Researcher: This site on an 8-oxo-dGTP diphosphatase from a candidate division Zixibacteria bacterium mixes exposed aromatic rings with charged side chains and loop backbone. A nanobody has to cover the greasy parts without stranding polar groups away from water.

The target sequence is MKVVAAAILINDGKIFIAKRKLFAEGPEKWEFPNGKMQLGETPEQCLQRAMQEEFRMNIHIGDLYGESSYEYGQGSIKLMAFRVNWEGGDIISSSHDDFKWVDIADLRSFYFAPADMPIVEKLIKEGNGN

The starting nanobody is QVQLQESGGGLVQAGGSLRLSCAASGSNVELFFMGWYRQAPGKQRELVAVIGGELTYYADSVKGRFTISRDNAKNTVYLQMDSLRPEDTAVYYCNADLGLLDDARYWGQGTQVTVSS

Structure prediction before any mutation:
């Protein structure tokens, strides 16, 4: 079981998303900022480390927003999405080409991994006045 | 282990059409980015098309001529190639990429497409 911890960071009604540098050609692939849990970490410690290392951001970890599990071949993954608050630090990314603050209603126009889509759909459904 | 098997390649005259298939086994690939890449002799492998969720992407060189699609019930992805040109000659590879883990990326063995003038 591999755990990926992701940040649901909403500020002034916009959500923070990032684009990976992994493809020289092809679609812009967008994601919520995330980290892969290392041995001896909690999911919260993983996310705090990843946000600091990847974006130089200090965050406060809030409630678990959503989670999903997926089996693939001989492996499995658990995605754990936490609400976070940005407490400081300048945004500097070493692993992403770009980042944006976007309206939640527009998330479907960004090319997310299909495994992220349950979280994206939950955000859109809840963000439409609920 | 996810395994990908391409089929449908062959020899075709310029202007013709082919449909490539990529059958996946070992896991349901519905939540993967599924893609087609190609490599001509002496060239680097290049992306042709990707499908993930509701969105598709095409390289500029194939837009309007190629269509990627999938049938989740058959765990299969397709590439319809129309108006083929000699420069489309390459080995075409199927790719499955979960997008969340670097080690959840799989490749087929490839199928040859040859377009004669």
């Amino acid at each position: 079981m591999k755990v990926v911890a992701a940040a649901i960071l909403i500020n002034d009604g916009k959500i923070f998303i990032a684009k990976r540098k992994l493809f020289a050609e092809g679609p812009e692939k967008w994601e919520f900022p995330n980290g892969k849990m290392q041995l001896g970490e909690t999911p919260e410690q993983c996310l705090q480390r990843a946000m600091q290392e990847e974006f130089r951001m200090n965050i406060h970890i809030g409630d678990l927003y959503g989670e999903s599990s997926y089996e693939y071949g001989q492996g499995s993954i658990k995605l754990m999405a936490f609400r976070v608050n940005w407490e400081g630090g300048d945004i500097i990314s070493s692993s992403h080409d770009d980042f944006k603050w976007v309206d939640i209603a527009d998330l479907r126009s960004f090319y997310f991994a299909p495994a992220d889509m349950p979280i994206v759909e939950k955000l859109i459904k809840e963000g439409n006045g609920n | 282990q996810v395994q990908l098997q391409e089929s449908g390649g062959g020899l075709v005259q310029a202007g013709g059409s082919l449909r490539l298939s990529c059958a996946a086994s070992g896991s349901n690939v519905e939540l993967f980015f599924m893609g087609w890449y190609r490599q001509a002799p002496g060239k680097q492998r290049e992306l042709v098309a990707v499908i993930g969720g509701e969105l598709t992407y095409y390289a500029d060189s194939v837009k309007g001529r190629f269509t990627i699609s999938r049938d989740n019930a058959k765990n299969t992805v397709y590439l319809q190639m129309d108006s083929l040109r000699p420069e489309d000659t390459a080995v075409y590879y199927c790719n499955a990429d979960l997008g969340l883990l670097d080690d959840a990326r799989y490749w087929g063995q490839g199928t040859q497409v040859t377009v004669s003038s």

Modeller: Every structure and effect here comes from computation, not measurement. Numbering runs sequentially along each chain, with no antibody scheme. Each round substitutes nanobody residues in the parent, the best design so far.

Researcher: What comes of S to N at position 27 with L to Y at position 55?

Modeller: Predicted affinity falls. Originally, S27 in CDR1 meets target Y72 and L55 in CDR2 meets target Y111. The variant has no reliable pose, so the cause is unclear.

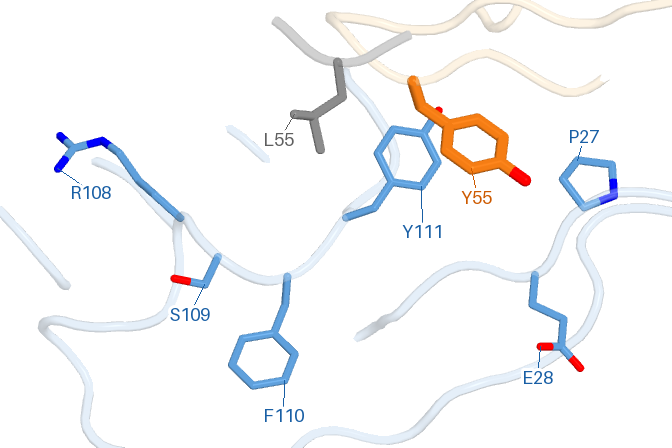
L to Y at position 55 near target R108 to Y111, with the old side chain gray, the new one orange and target residues blue. Only one of the repeated predictions is pictured each time, with dashes for its possible hydrogen bonds; the discussion ignores those that don't recur across predictions.

Researcher: And F to W at position 33 with G to N at position 53?

Modeller: This is a better predicted binder and becomes the parent. In CDR1, W33 keeps most of the phenylalanine's packing and hydrogen-bonds to the target's F112 backbone. In CDR2, N53 reaches target M117, where glycine only grazed P114. Either could contribute.

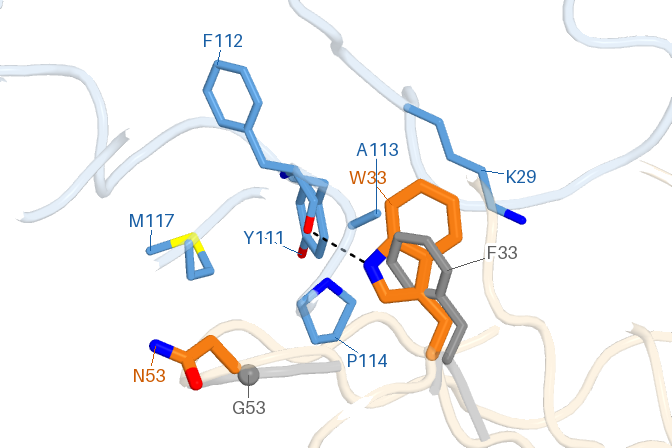
F to W at position 33 and G to N at position 53, with target K29, Y111 to P114 and M117.

Researcher: Next, L to R at position 55 and A to S at position 59?

Modeller: The pair is predicted to weaken binding. R55 trades leucine's packing on target S109 and F110 for hydrogen bonds to the R108 and S109 backbone. Position 59 skims target E25 either way. These contacts do not explain the loss.

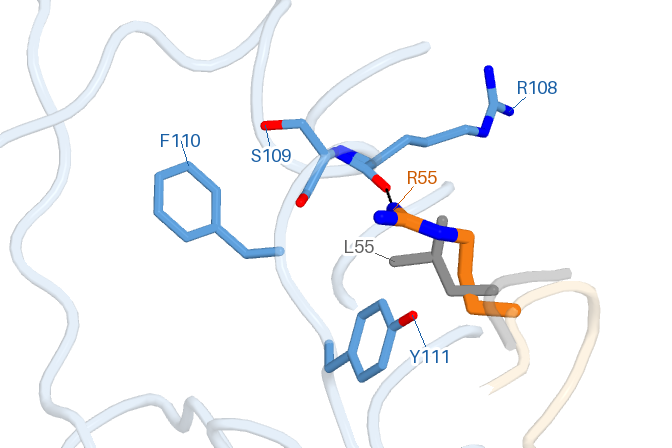
L to R at position 55, with target R108 to Y111.

Researcher: What about W back to F at position 33, with L to K at position 55?

Modeller: Predicted affinity is about level, so the parent stays. F33 gives up the hydrogen bond to target F112 but regains Y111, while K55 packs where leucine did. That bond appears dispensable in this combination.

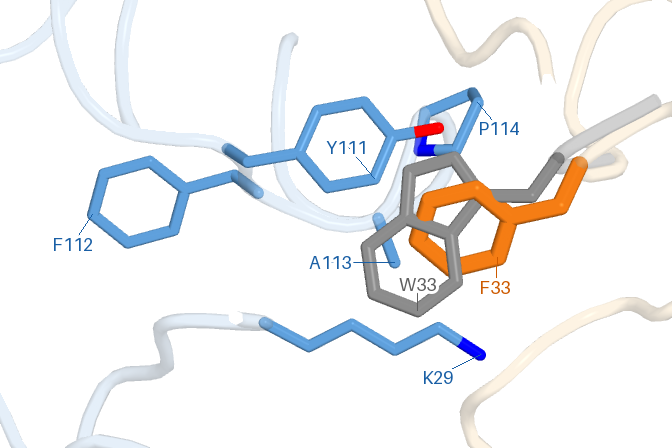
W to F at position 33, with target K29 and Y111 to P114.

Researcher: And Y to M at position 57 alone?

Modeller: Predicted affinity falls sharply. This CDR2 tyrosine lies across target E25, G26 and P27 and hydrogen-bonds to E25. Methionine retains P27 and Y111 and reaches E28, but leaves E25 and G26. A flat ring probably covers this loop better than a flexible chain.

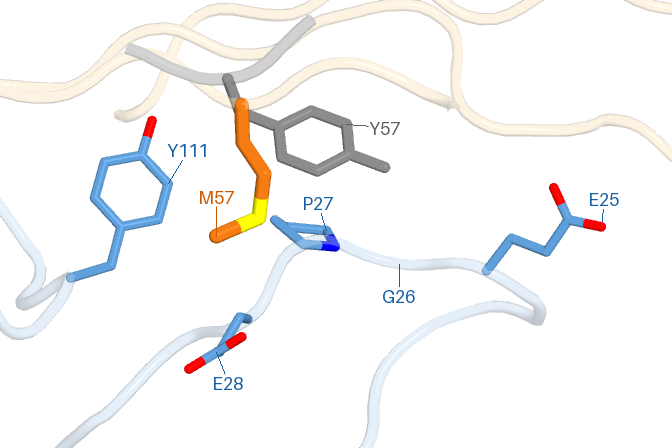
Y to M at position 57, with target E25 to E28 and Y111.

Researcher: How does D to N at position 103 fare?

Modeller: It is a far poorer predicted binder. D103 in CDR3 forms a salt bridge with target K2. The variant's pose is uncertain, but asparagine is similar in size and neutral, which points to the charge.

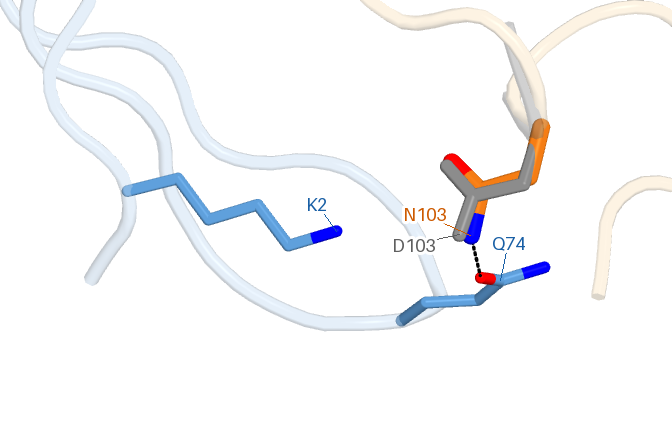
D to N at position 103, with target K2 and Q74.

Researcher: Take G to A at position 52, L to R at position 55 and Y to W at position 57.

Modeller: Together they are predicted to strengthen binding, and all are carried forward. A52 rests on target P114, which glycine hardly reached. R55 again bonds to the target's R108 and S109 backbone. W57 covers target E25 to P27 without tyrosine's hydrogen bond. Arginine also featured in a losing pair, and no substitution here can claim the credit alone.

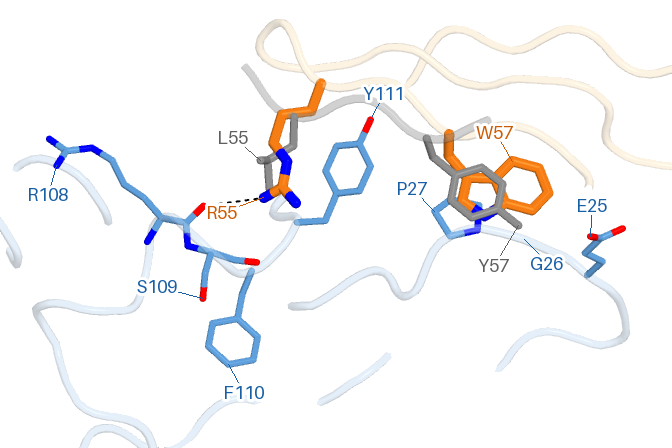
Y to W at position 57 and L to R at position 55, with target E25 to P27 and R108 to Y111.

Researcher: What of L to A at position 31 and L to V at position 98?

Modeller: Predicted affinity falls steeply. A31 in CDR1 still meets target Y70, while V98 in CDR3 keeps target Y72 but loses I77. Shortening both side chains may leave this hydrophobic patch underfilled.

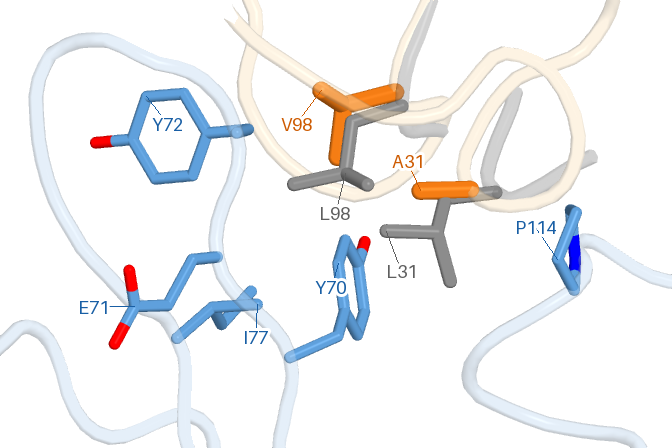
L to V at position 98 and L to A at position 31, with target Y70 to Y72, I77 and P114.

Researcher: And L to F at position 98?

Modeller: Predicted affinity rises, making this the parent. Phenylalanine keeps target Y72 and I77 and adds Y70 and A115. The larger ring seems to fill space that leucine leaves open.

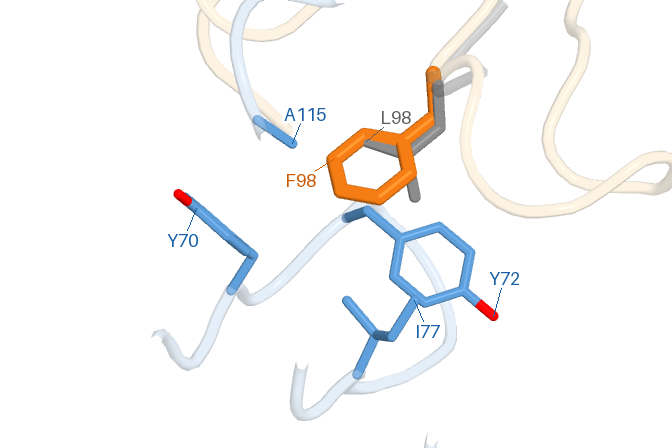
L to F at position 98, with target Y70, Y72, I77 and A115.

Researcher: How about W to Y at position 33, W to F at position 57 and G to Q at position 99?

Modeller: That gives a poorer predicted binder. Y33 bonds to the target's A113 backbone but loses R20 and F112, while F57 keeps tryptophan's partners. Q99 in CDR3 presses on target K29 and A113, where glycine made little contact. The salt bridge from binder D97 to target R20 disappears, perhaps through crowding.

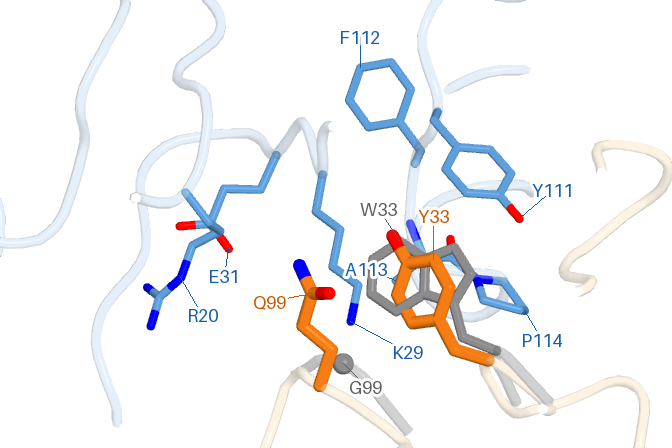
W to Y at position 33 and G to Q at position 99, with target R20, K29, E31 and Y111 to P114.

Researcher: Then L to Y at position 31 with R to N at position 55?

Modeller: These are predicted to weaken binding. Y31 meets target Y70, as leucine does. N55 still touches target Y111 but loses arginine's hydrogen bonds along the R108 to F110 backbone, plausibly because it is too short. Binder D97 also loses its bridge to target R20.

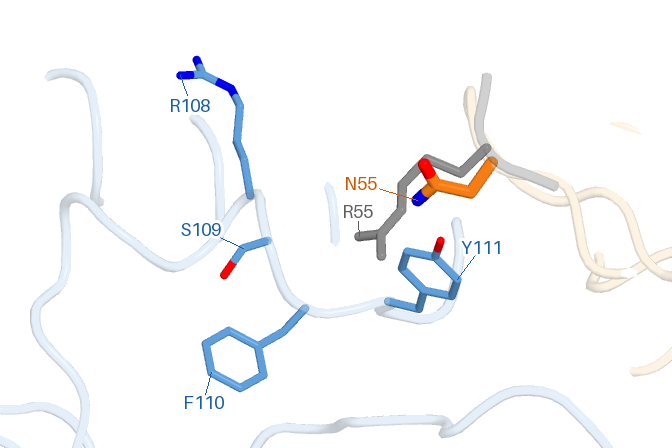
R to N at position 55, with target R108 to Y111.

Researcher: What does R to E at position 105 do?

Modeller: Predicted affinity barely moves, and the parent is retained. R105 in CDR3 sits near the like charge of target R20, but glutamate finds no stable partner. Any relief may be offset by packing lost elsewhere.

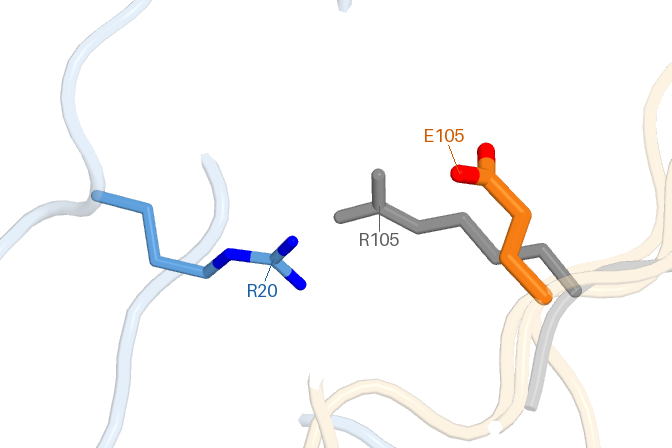
R to E at position 105, with target R20.

Researcher: And A to I at position 52 with R to K at position 105?

Modeller: Here predicted affinity falls. I52 still touches target Y111 and P114, but binder positions 52 and 55 lose their backbone hydrogen bonds to Y111, although binder T56 gains one. K105 makes no lasting contact. The branched isoleucine may be displacing CDR2.

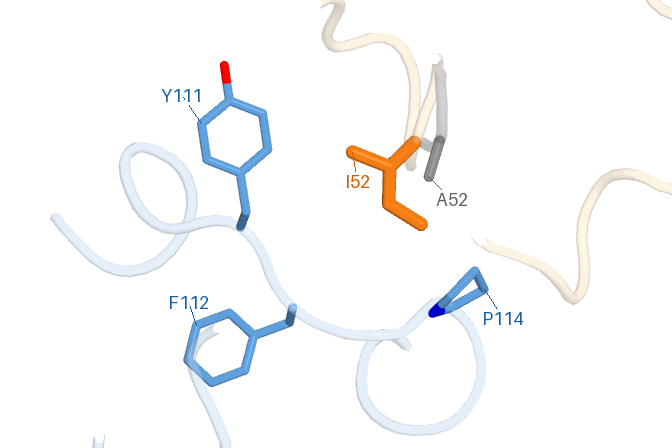
A to I at position 52, with target Y111, F112 and P114.

Researcher: Consider N to E at position 53 and L to W at position 101.

Modeller: The result is a much poorer predicted binder. E53 loses the parent's hydrogen bond to the target's F112 backbone and only brushes M117. In CDR3, W101 gains target V4 but gives up Y72. Either could be responsible.

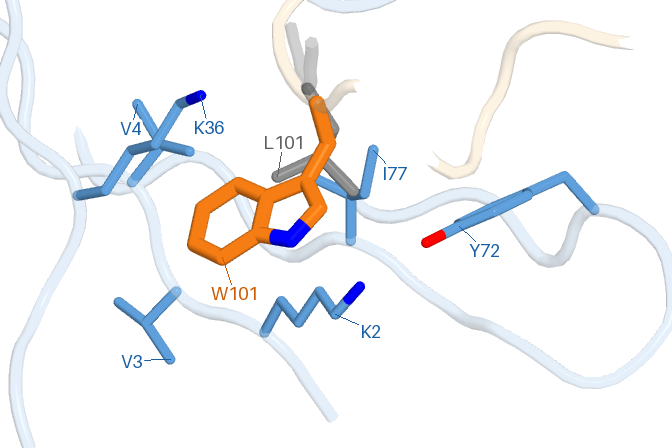
L to W at position 101, with target K2, V4, K36, Y72 and I77.

Researcher: What about W to L at position 57, F to K at position 98 and D to Q at position 102?

Modeller: They are predicted to weaken binding greatly, and no dependable pose emerges. The parent's D102 hardly reaches target K36, so likelier causes are removing the ring over target E25 to P27 and putting a charge beside target Y70, Y72 and I77.

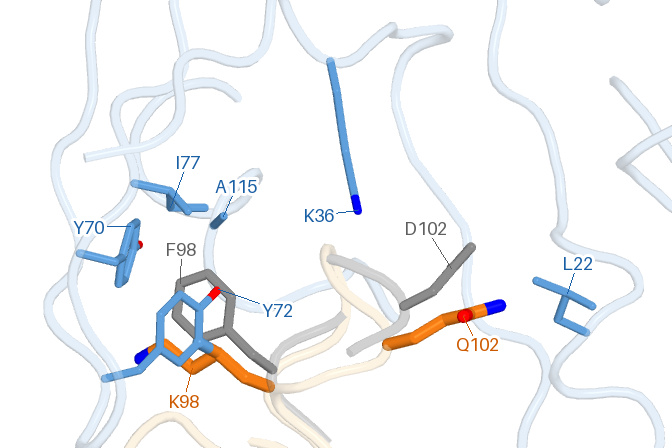
F to K at position 98 and D to Q at position 102, with target K36, Y70, Y72, I77 and A115.

Researcher: And R to I at position 55 with G to R at position 99?

Modeller: Predicted affinity falls a long way. I55 keeps its packing on target Y111 but none of arginine's hydrogen bonds. R99 brings a positive charge against target K29, where glycine had none. Both plausibly hurt.

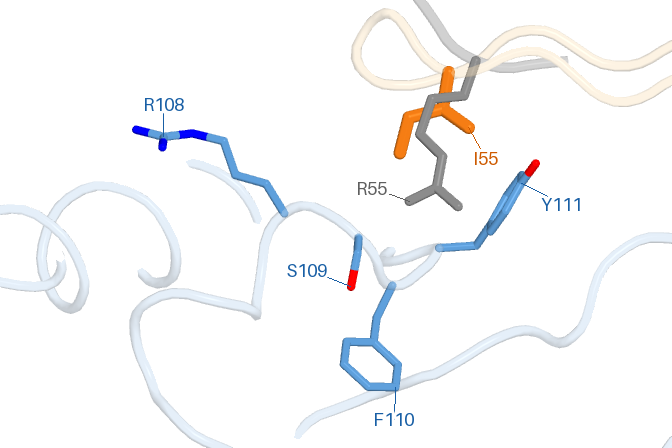
R to I at position 55, with target R108 to Y111.

Researcher: How about E to Y at position 30, N to F at position 53 and D to E at position 102?

Modeller: This is a far poorer predicted binder. Position 30 in CDR1 only skirts target P114 either way, and E102 loses a faint contact with target K36. F53 retains target M117 but loses P114 and the F112 backbone bond, making it the likeliest cause.

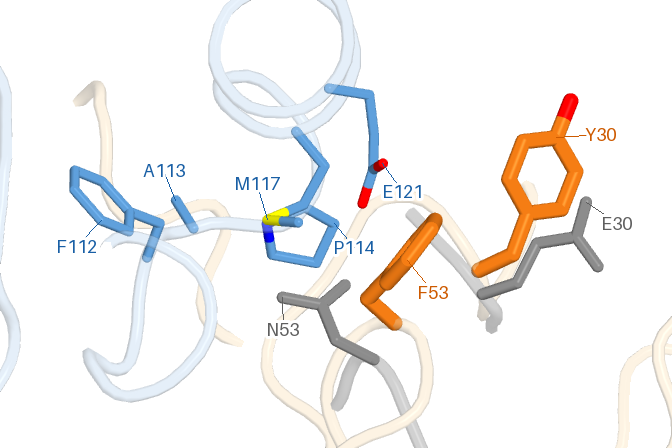
N to F at position 53 and E to Y at position 30, with target F112 to P114, M117 and E121.

Researcher: Which design comes out best overall?

Modeller: The one carrying W33, A52, N53, R55, W57 and F98. It is a far better predicted binder than the start, with a confidently modelled interface.

Its sequence is QVQLQESGGGLVQAGGSLRLSCAASGSNVELFWMGWYRQAPGKQRELVAVIANERTWYADSVKGRFTISRDNAKNTVYLQMDSLRPEDTAVYYCNADFGLLDDARYWGQGTQVTVSS

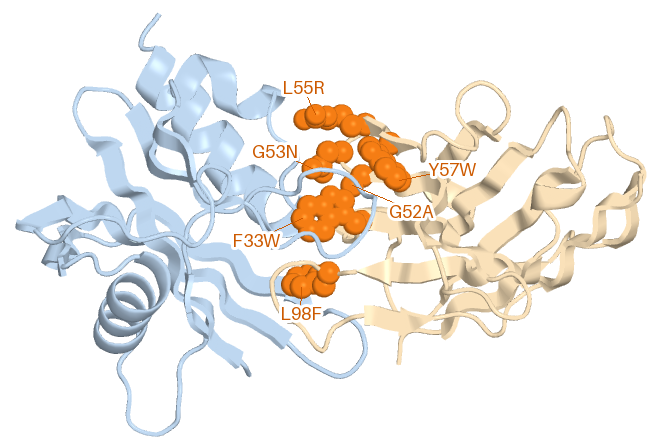
The final complex, with the target pale blue, the binder pale orange and side chains that differ from the start as orange spheres.

Researcher: So what does this target want from a binder?

Modeller: The predictions favor an aromatic ring at binder position 57 over target E25 to P27, phenylalanine at 98 among target Y70, Y72, I77 and A115, and a negative charge at 103 facing target K2. Single substitutions support these.

Evidence from combined substitutions is less certain. It favors an aromatic at binder position 33, a small residue at 52, leucine at 101, and N53 and R55 hydrogen-bonding to the target backbone between R108 and F112. It argues against shrinking or charging position 98, and against replacing glycine 99 with long side chains, especially a positive one beside target K29.